Researcher: The binder covers a mostly helical surface of the ribonuclease VapC from Thermococcaceae, where nonpolar side chains lie among charged ones.

The target sequence is: MRSFMVDSSVIIEHLKGNPSAKAILELLAEYDETACINDVVASEIIFIYLKRATGKSYLTLKKEKEFVRNVEKSPVYSLLEEFKFLDVNEFVFREARRIIDEHGLLPNDAFILATAKFYRCRALVTLDSDFQEVCENEGIRVISSPEELEEELKKL

The starting minibinder, 91 residues long, is: SLRRMLRLQDSIRRSLRPAGEPFLQELLRAVADVRRRWAARPPSEKTPESRAAFDELLYVLFDAILLYIFADDREGDRGSRRRRRRRRRRR

The predicted pose of the binder on its target:
Amino acid sequence: MRSFMVDSSVIIEHLKGNPSAKAILELLAEYDETACINDVVASEIIFIYLKRATGKSYLTLKKEKEFVRNVEKSPVYSLLEEFKFLDVNEFVFREARRIIDEHGLLPNDAFILATAKFYRCRALVTLDSDFQEVCENEGIRVISSPEELEEELKKL
Amino acid sequence: SLRRMLRLQDSIRRSLRPAGEPFLQELLRAVADVRRRWAARPPSEKTPESRAAFDELLYVLFDAILLYIFADDREGDRGSRRRRRRRRRRR
Repeated sequence: MRSFMVDSSVIIEHLKGNPSAKAILELLAEYDETACINDVVASEIIFIYLKRATGKSYLTLKKEKEFVRNVEKSPVYSLLEEFKFLDVNEFVFREARRIIDEHGLLPNDAFILATAKFYRCRALVTLDSDFQEVCENEGIRVISSPEELEEELKKL
Repeated sequence: SLRRMLRLQDSIRRSLRPAGEPFLQELLRAVADVRRRWAARPPSEKTPESRAAFDELLYVLFDAILLYIFADDREGDRGSRRRRRRRRRRR
């Protein structure tokens, strides 16, 4: 109802200093439980944090598990706890499968969009242009700027 | 709350622009120190108020670590390289 699904790109770009991403998150933060993520978004952000915090490639982290065990992870966990979680379940999986088959979105993106649809989020908030055509075809608003978010928030 | 986190991150970004790996190690040591001080606190002094105070210290450190870790990849090293020019790709 008041929920907006936030993908990884918005959170990552905010941390990098992107002012549009920052403004998007500030607008969402004006209301409790408005900014939502799912398990896939959390997993992607944790993985990016691990690579950056250790300076290691995916293959090195996969092979040398002590790098993963030893790096401090509370910063990224604390970050993700500030968002409302929407669970990926069997119904989300079935919707993601349909989206992959019909639109060719890669699995992580399909699960993110399917979560937004299943929980009836007002929009998907993303800076990834891969969602634009698919969301238009699926009848879900995609928001990629603070201005677009303000427009949607006024309808509440 | 997300709002409080964002305000803290904004304050940290404006106030702290340190460079290099030694700063990250200092932040990590500070996290360990805050945790050690909490663990050593007498049980009678582990109140909701004191817990909240220690949590606030940790949140500042966590946000500083996040902002540091993500800032270095903003430009690869183009922007930093242009400003510092120390031993960047001189080779």

How do they fit together?

Modeller: The binder's first helix lies against target His14, Leu25, Ala29 and Glu82. Its third covers target Leu15, Tyr49, Arg52 and Pro75, and its second reaches target Glu72 and Ser74. All structures and mutation effects here are inferred from computer predictions, not measured.

Researcher: What happens with Ile69Tyr/Asp72Glu in the binder's third helix?

Modeller: Predicted affinity increases. Tyr69 packs against target Tyr49, Arg52 and Ala53, as isoleucine does, and adds a backbone hydrogen bond with Arg52. Binder Leu66 also gains contact with target Leu15. Position 72 has no stable contact with either side chain, so the broad aromatic ring is the likelier cause, though the mutations aren't separated. This candidate becomes the running best.

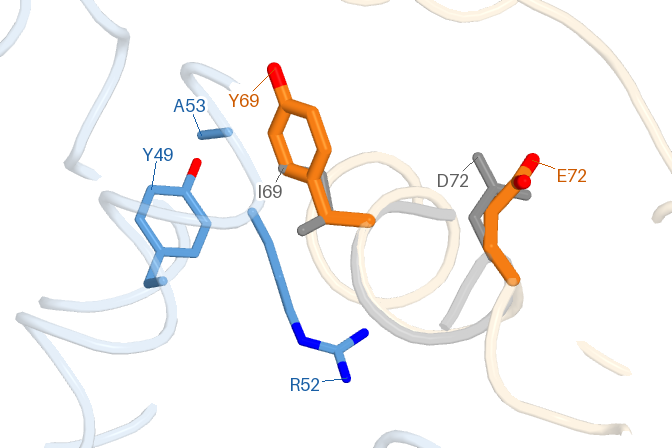
Ile69Tyr/Asp72Glu near target Tyr49, Arg52 and Ala53, with old side chains gray, new ones orange and target residues blue. Only one of the repeated predictions is pictured each time, with dashes for its possible hydrogen bonds; a bond that most other predictions lack is treated as absent in the text.

Researcher: How does Leu6Lys/Asp73Ala compare with that?

Modeller: Predicted affinity is much lower. Binder Leu6 rests on target His14, Leu25 and Glu26. Lysine forms a salt bridge with Glu26 and touches Lys22, but leaves His14 and Leu25. Meanwhile, Ala73 gives up aspartate's salt bridge with target Arg52. Either loss could be responsible, and neither mutation is kept.

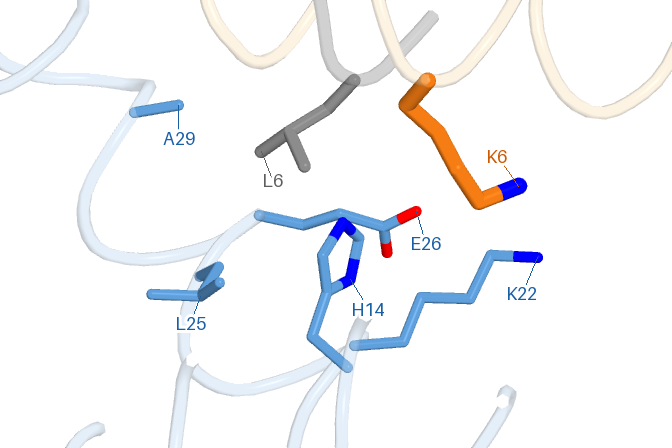
Leu6Lys beside target His14, Lys22, Leu25 and Glu26.

Researcher: And Leu6Tyr/Phe70Val?

Modeller: Predicted binding is greatly reduced. The binder has no reliable placement, so I can't describe new contacts. In the running best, Phe70 sits against target Ile12, Leu15, Ile48 and Arg52. Valine may be too small for that largely nonpolar patch, or tyrosine too bulky for Leu6's place.

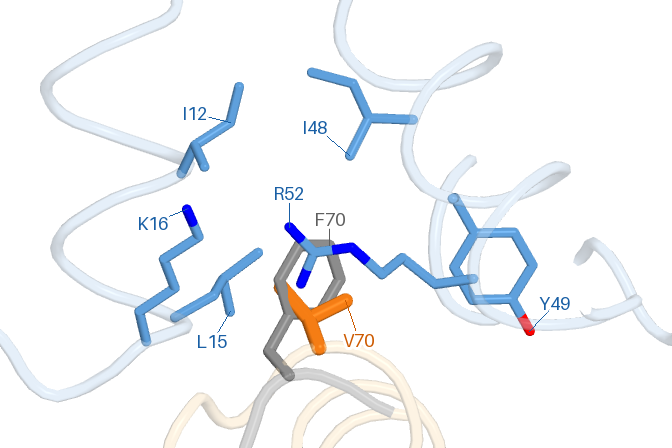
Phe70Val among target Ile12, Leu15, Ile48 and Arg52.

Researcher: What about Leu67Lys alone, in the third helix?

Modeller: Predicted affinity decreases sharply. Leu67 only grazes target Leu15, and lysine finds no lasting partner. Binder Arg13 also loses its hydrogen bond to the backbone of Leu15. So small a direct contact hardly explains the drop; perhaps leucine helps hold the binder's helices together, which a charged residue would do poorly.

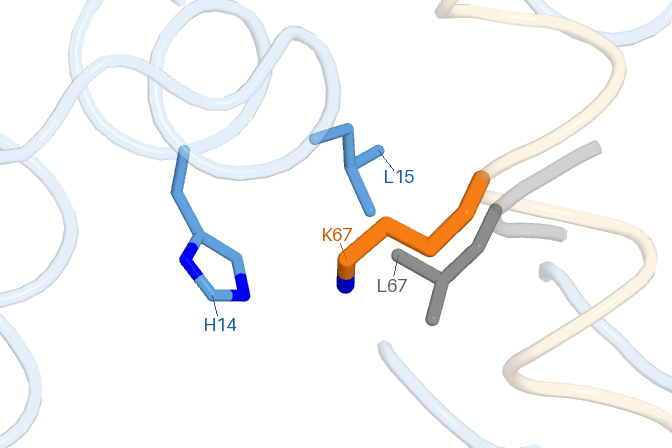
Leu67Lys near target His14 and Leu15.

Researcher: At the start of the first helix, what does Leu2Ser do?

Modeller: It makes predicted affinity far lower. Leu2 nestles against target Ala29, Glu82 and Phe83, with a backbone hydrogen bond to Glu82. The small, polar serine merely brushes Glu82. The binder shifts, separating its Met5 from target Glu82 and its Leu6 from target His14. I infer that Leu2 anchors this end of the helix.

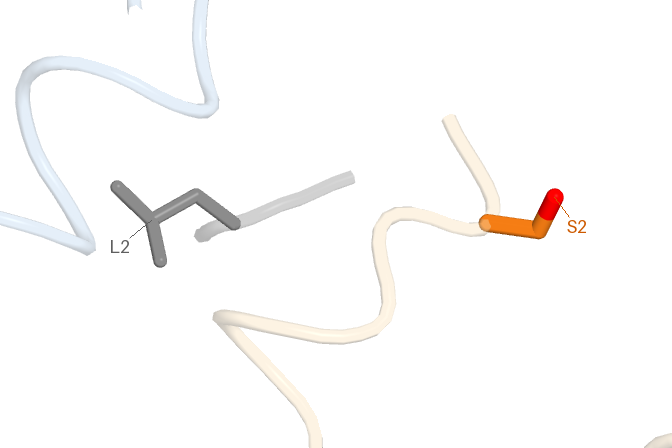
Leu2Ser, with the old binder overlaid on the new pose and no target residue close enough to draw.

Researcher: How does Leu66Phe/Tyr69Trp fare?

Modeller: There is a large decrease in predicted affinity, and the modelled arrangement is too uncertain to read. Binder Leu66 ordinarily fits among target Leu15, Tyr49, Pro75 and Leu79, with Tyr69 one helical turn away. Enlarging both may overcrowd the interface, though either alone might be the problem.

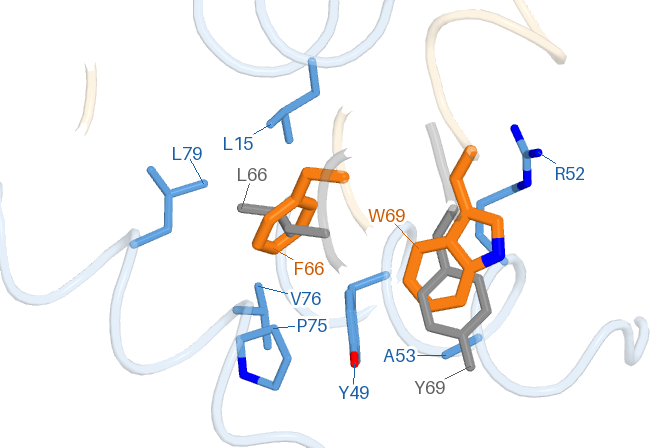
Leu66Phe/Tyr69Trp with target Leu15, Tyr49, Arg52, Ala53, Pro75 and Leu79.

Researcher: What comes of Arg3Ala, in the first helix?

Modeller: Predicted binding is essentially unchanged. Arg3 hydrogen-bonds to the backbone of target Ala29 and Glu30 and leans on Glu30, while alanine makes only slight contact with Ala29. Those bonds appear dispensable, perhaps because water can replace them at the interface's edge. The running best keeps Arg3.

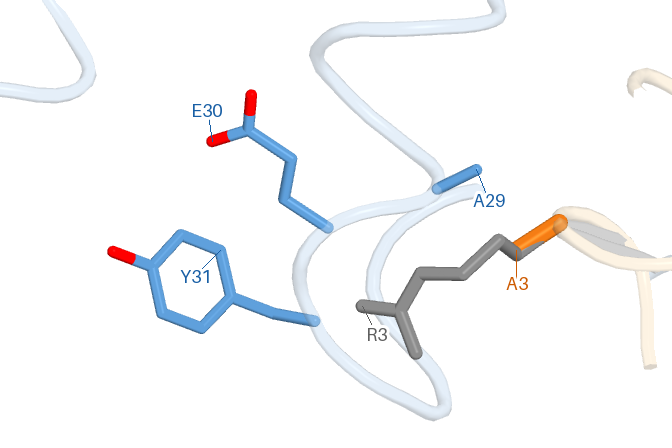
Arg3Ala beside target Ala29, Glu30 and Tyr31.

Researcher: And Leu2Arg?

Modeller: Predicted affinity is far lower. Arginine still touches target Ala29 and makes a salt bridge with Glu82, but loses Phe83 and the backbone bond to Glu82. Binder Ser1 loses its own bond to Glu82, and binder Met5 leaves target Leu79. A charge pair seems a poor substitute for leucine's nonpolar fit.

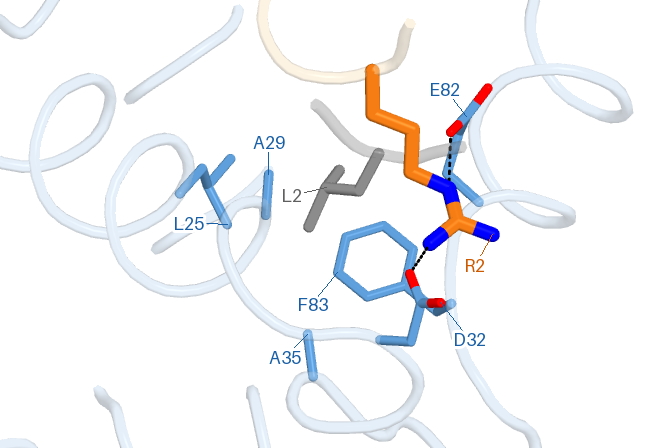
Leu2Arg near target Ala29, Glu82 and Phe83.

Researcher: What is the result for Leu2Ile/Arg13Tyr?

Modeller: Predicted affinity decreases. Ile2 retains leucine's partners and adds target Leu25, Leu28 and Ala35. However, Tyr13 has no consistent contact, whereas Arg13 hydrogen-bonds to the backbone of target His14 and Leu15. The binder also moves, drawing its Leu6 off target His14. Losing arginine's bonds may outweigh the extra packing, but isoleucine could itself cause the shift.

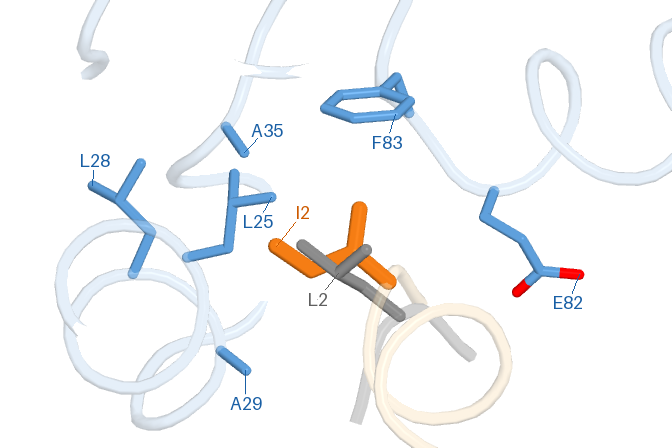
Leu2Ile among target Leu25, Leu28, Ala29, Ala35, Glu82 and Phe83.

Researcher: How about Phe23Met/Tyr69Leu?

Modeller: This candidate has lower predicted affinity. Position 23, in the binder's second helix, makes no regular target contact before or after. Leu69 keeps tyrosine's contacts with target Tyr49, Arg52 and Ala53, including the backbone bond, but binder Leu66 loses target Leu15. That suggests ring shape matters beyond the bond, although Met23 could be disturbing the binder's fold.

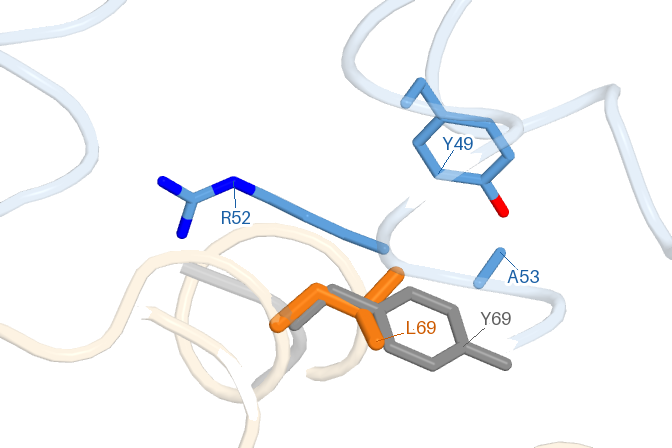
Tyr69Leu against target Tyr49, Arg52 and Ala53.

Researcher: What does Leu2Lys/Arg84Ser give?

Modeller: A steep decrease in predicted affinity. Lys2 preserves the backbone bond to target Glu82 but none of leucine's packing, and the binder changes position. Residue 84, in a binder loop, has no persistent target contact in either form. Given the serine and arginine results at position 2, lost nonpolar packing is the probable cause.

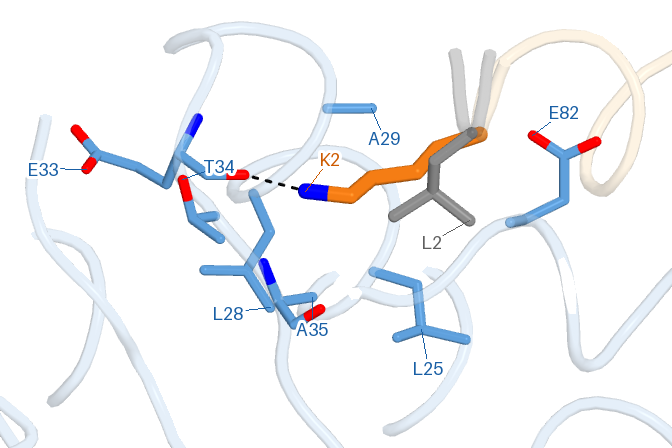
Leu2Lys near target Leu25, Ala29 and Glu82.

Researcher: And Ser1Asn/Met5Ile, at the same end of the binder?

Modeller: Predicted binding is strongly reduced. Asn1 keeps serine's backbone bond to target Glu82. Met5 lies on both target Leu79 and Glu82, while isoleucine reaches only Glu82. The long, flexible methionine may span a gap that the shorter, branched residue cannot, though Asn1 isn't ruled out.

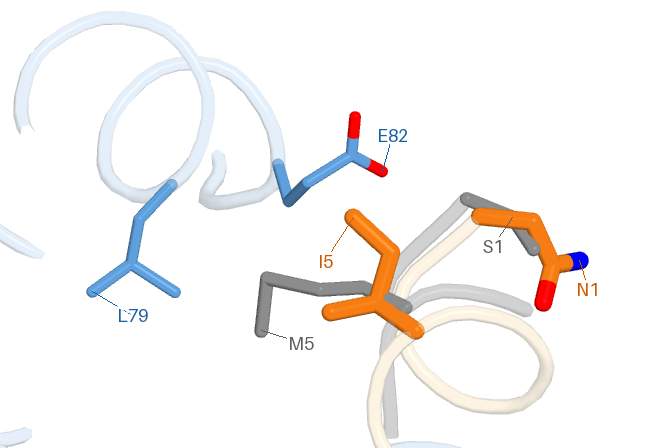
Ser1Asn/Met5Ile beside target Leu79 and Glu82.

Researcher: What happens with Leu67Ser/Tyr69Val?

Modeller: Predicted affinity is much lower. Ser67 loses leucine's light touch on target Leu15, while Val69 retains tyrosine's partners and its backbone bond with target Arg52. Those contacts explain little. A polar residue at 67 and a smaller one at 69 each resemble earlier unfavorable candidates, so both may contribute.

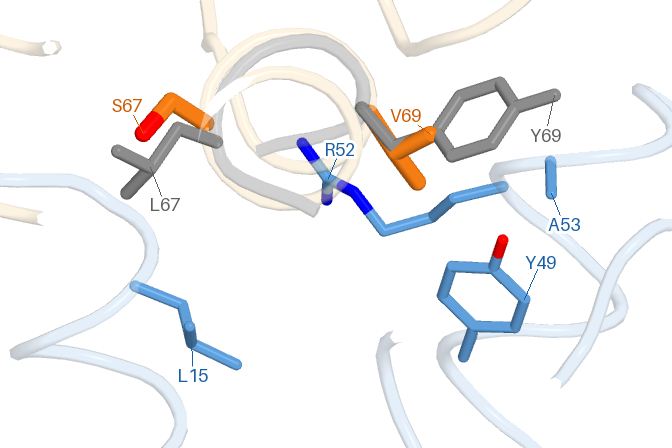
Leu67Ser/Tyr69Val with target Leu15, Tyr49, Arg52 and Ala53.

Researcher: How does Asp63Asn, in the third helix, compare?

Modeller: Predicted binding is improved. Neither side chain steadily touches the target, but binder Tyr59 gains a hydrogen bond to target Glu82, while binder Asp10 loses its packing on target Lys22. Removing a negative charge may ease the approach to acidic Glu82, though that is an indirect inference. Asn63 joins Tyr69 and Glu72 in the running best.

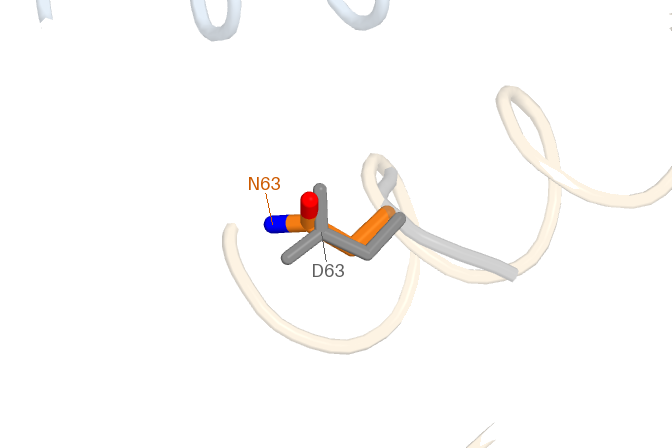
Asp63Asn, with no target residue close enough to draw.

Researcher: And Leu6Ile/Phe62Tyr on that background?

Modeller: Predicted affinity stays about the same. Ile6 holds leucine's contacts with target His14, Leu25 and Glu26 and adds Lys22. Tyr62 rests on target Ser74 and Pro75 just as phenylalanine does. Both mutations largely preserve size and character, which probably explains the tolerance. Neither is carried forward.

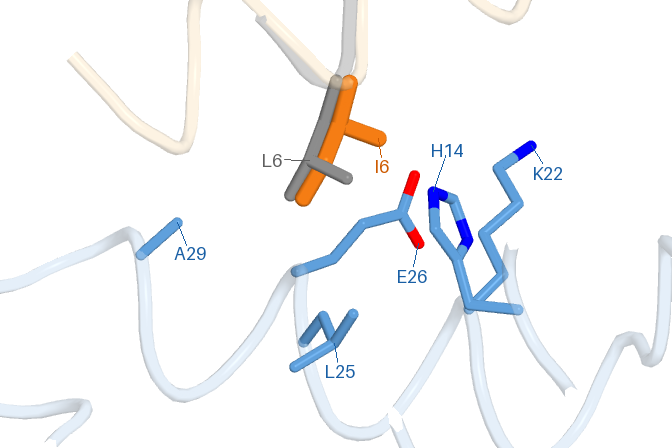
Leu6Ile beside target His14, Lys22, Leu25 and Glu26.

Researcher: Which design comes out best overall?

Modeller: The one carrying Asp63Asn/Ile69Tyr/Asp72Glu. Its predicted affinity is far higher than the starting design's, and its interface is modelled with confidence.

Its sequence is: SLRRMLRLQDSIRRSLRPAGEPFLQELLRAVADVRRRWAARPPSEKTPESRAAFDELLYVLFNAILLYYFAEDREGDRGSRRRRRRRRRRR

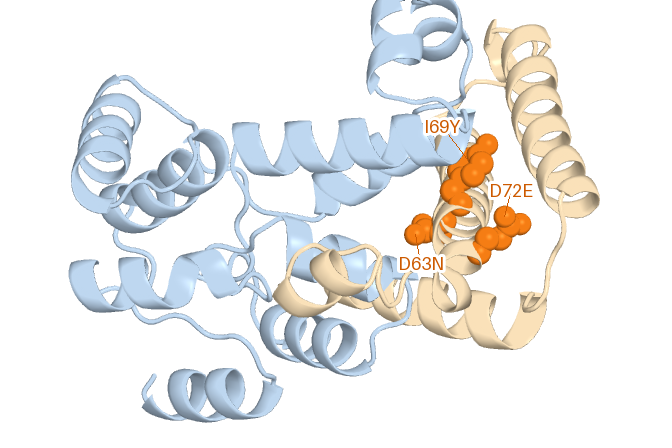
The whole final complex, with the target pale blue, the binder pale orange and side chains that differ from the start as orange spheres.

Researcher: So what does this target want from a binder?

Modeller: The predictions favor two areas of well-fitted, largely nonpolar packing. In the binder's first helix, they favor Leu2 against target Ala29 and Phe83, Met5 reaching target Leu79, and leucine or isoleucine at 6 over target His14 and Leu25. In the third, they favor an aromatic ring at 62 on target Pro75, Leu66 and Tyr69 around target Tyr49, and Phe70 against target Ile12, Leu15 and Ile48, with Leu67 alongside. Several of these preferences rest on paired mutations.

Among the binder's polar residues, neutral Asn63 is preferred to aspartate. Arg13, bonded to the target's backbone, and Asp73, paired with target Lys16 and Arg52, look worth keeping, while Arg3 appears replaceable. The predictions argue against polar or charged residues at 2 and 67, enlarging 66 and 69 together, and trading nonpolar packing for a salt bridge.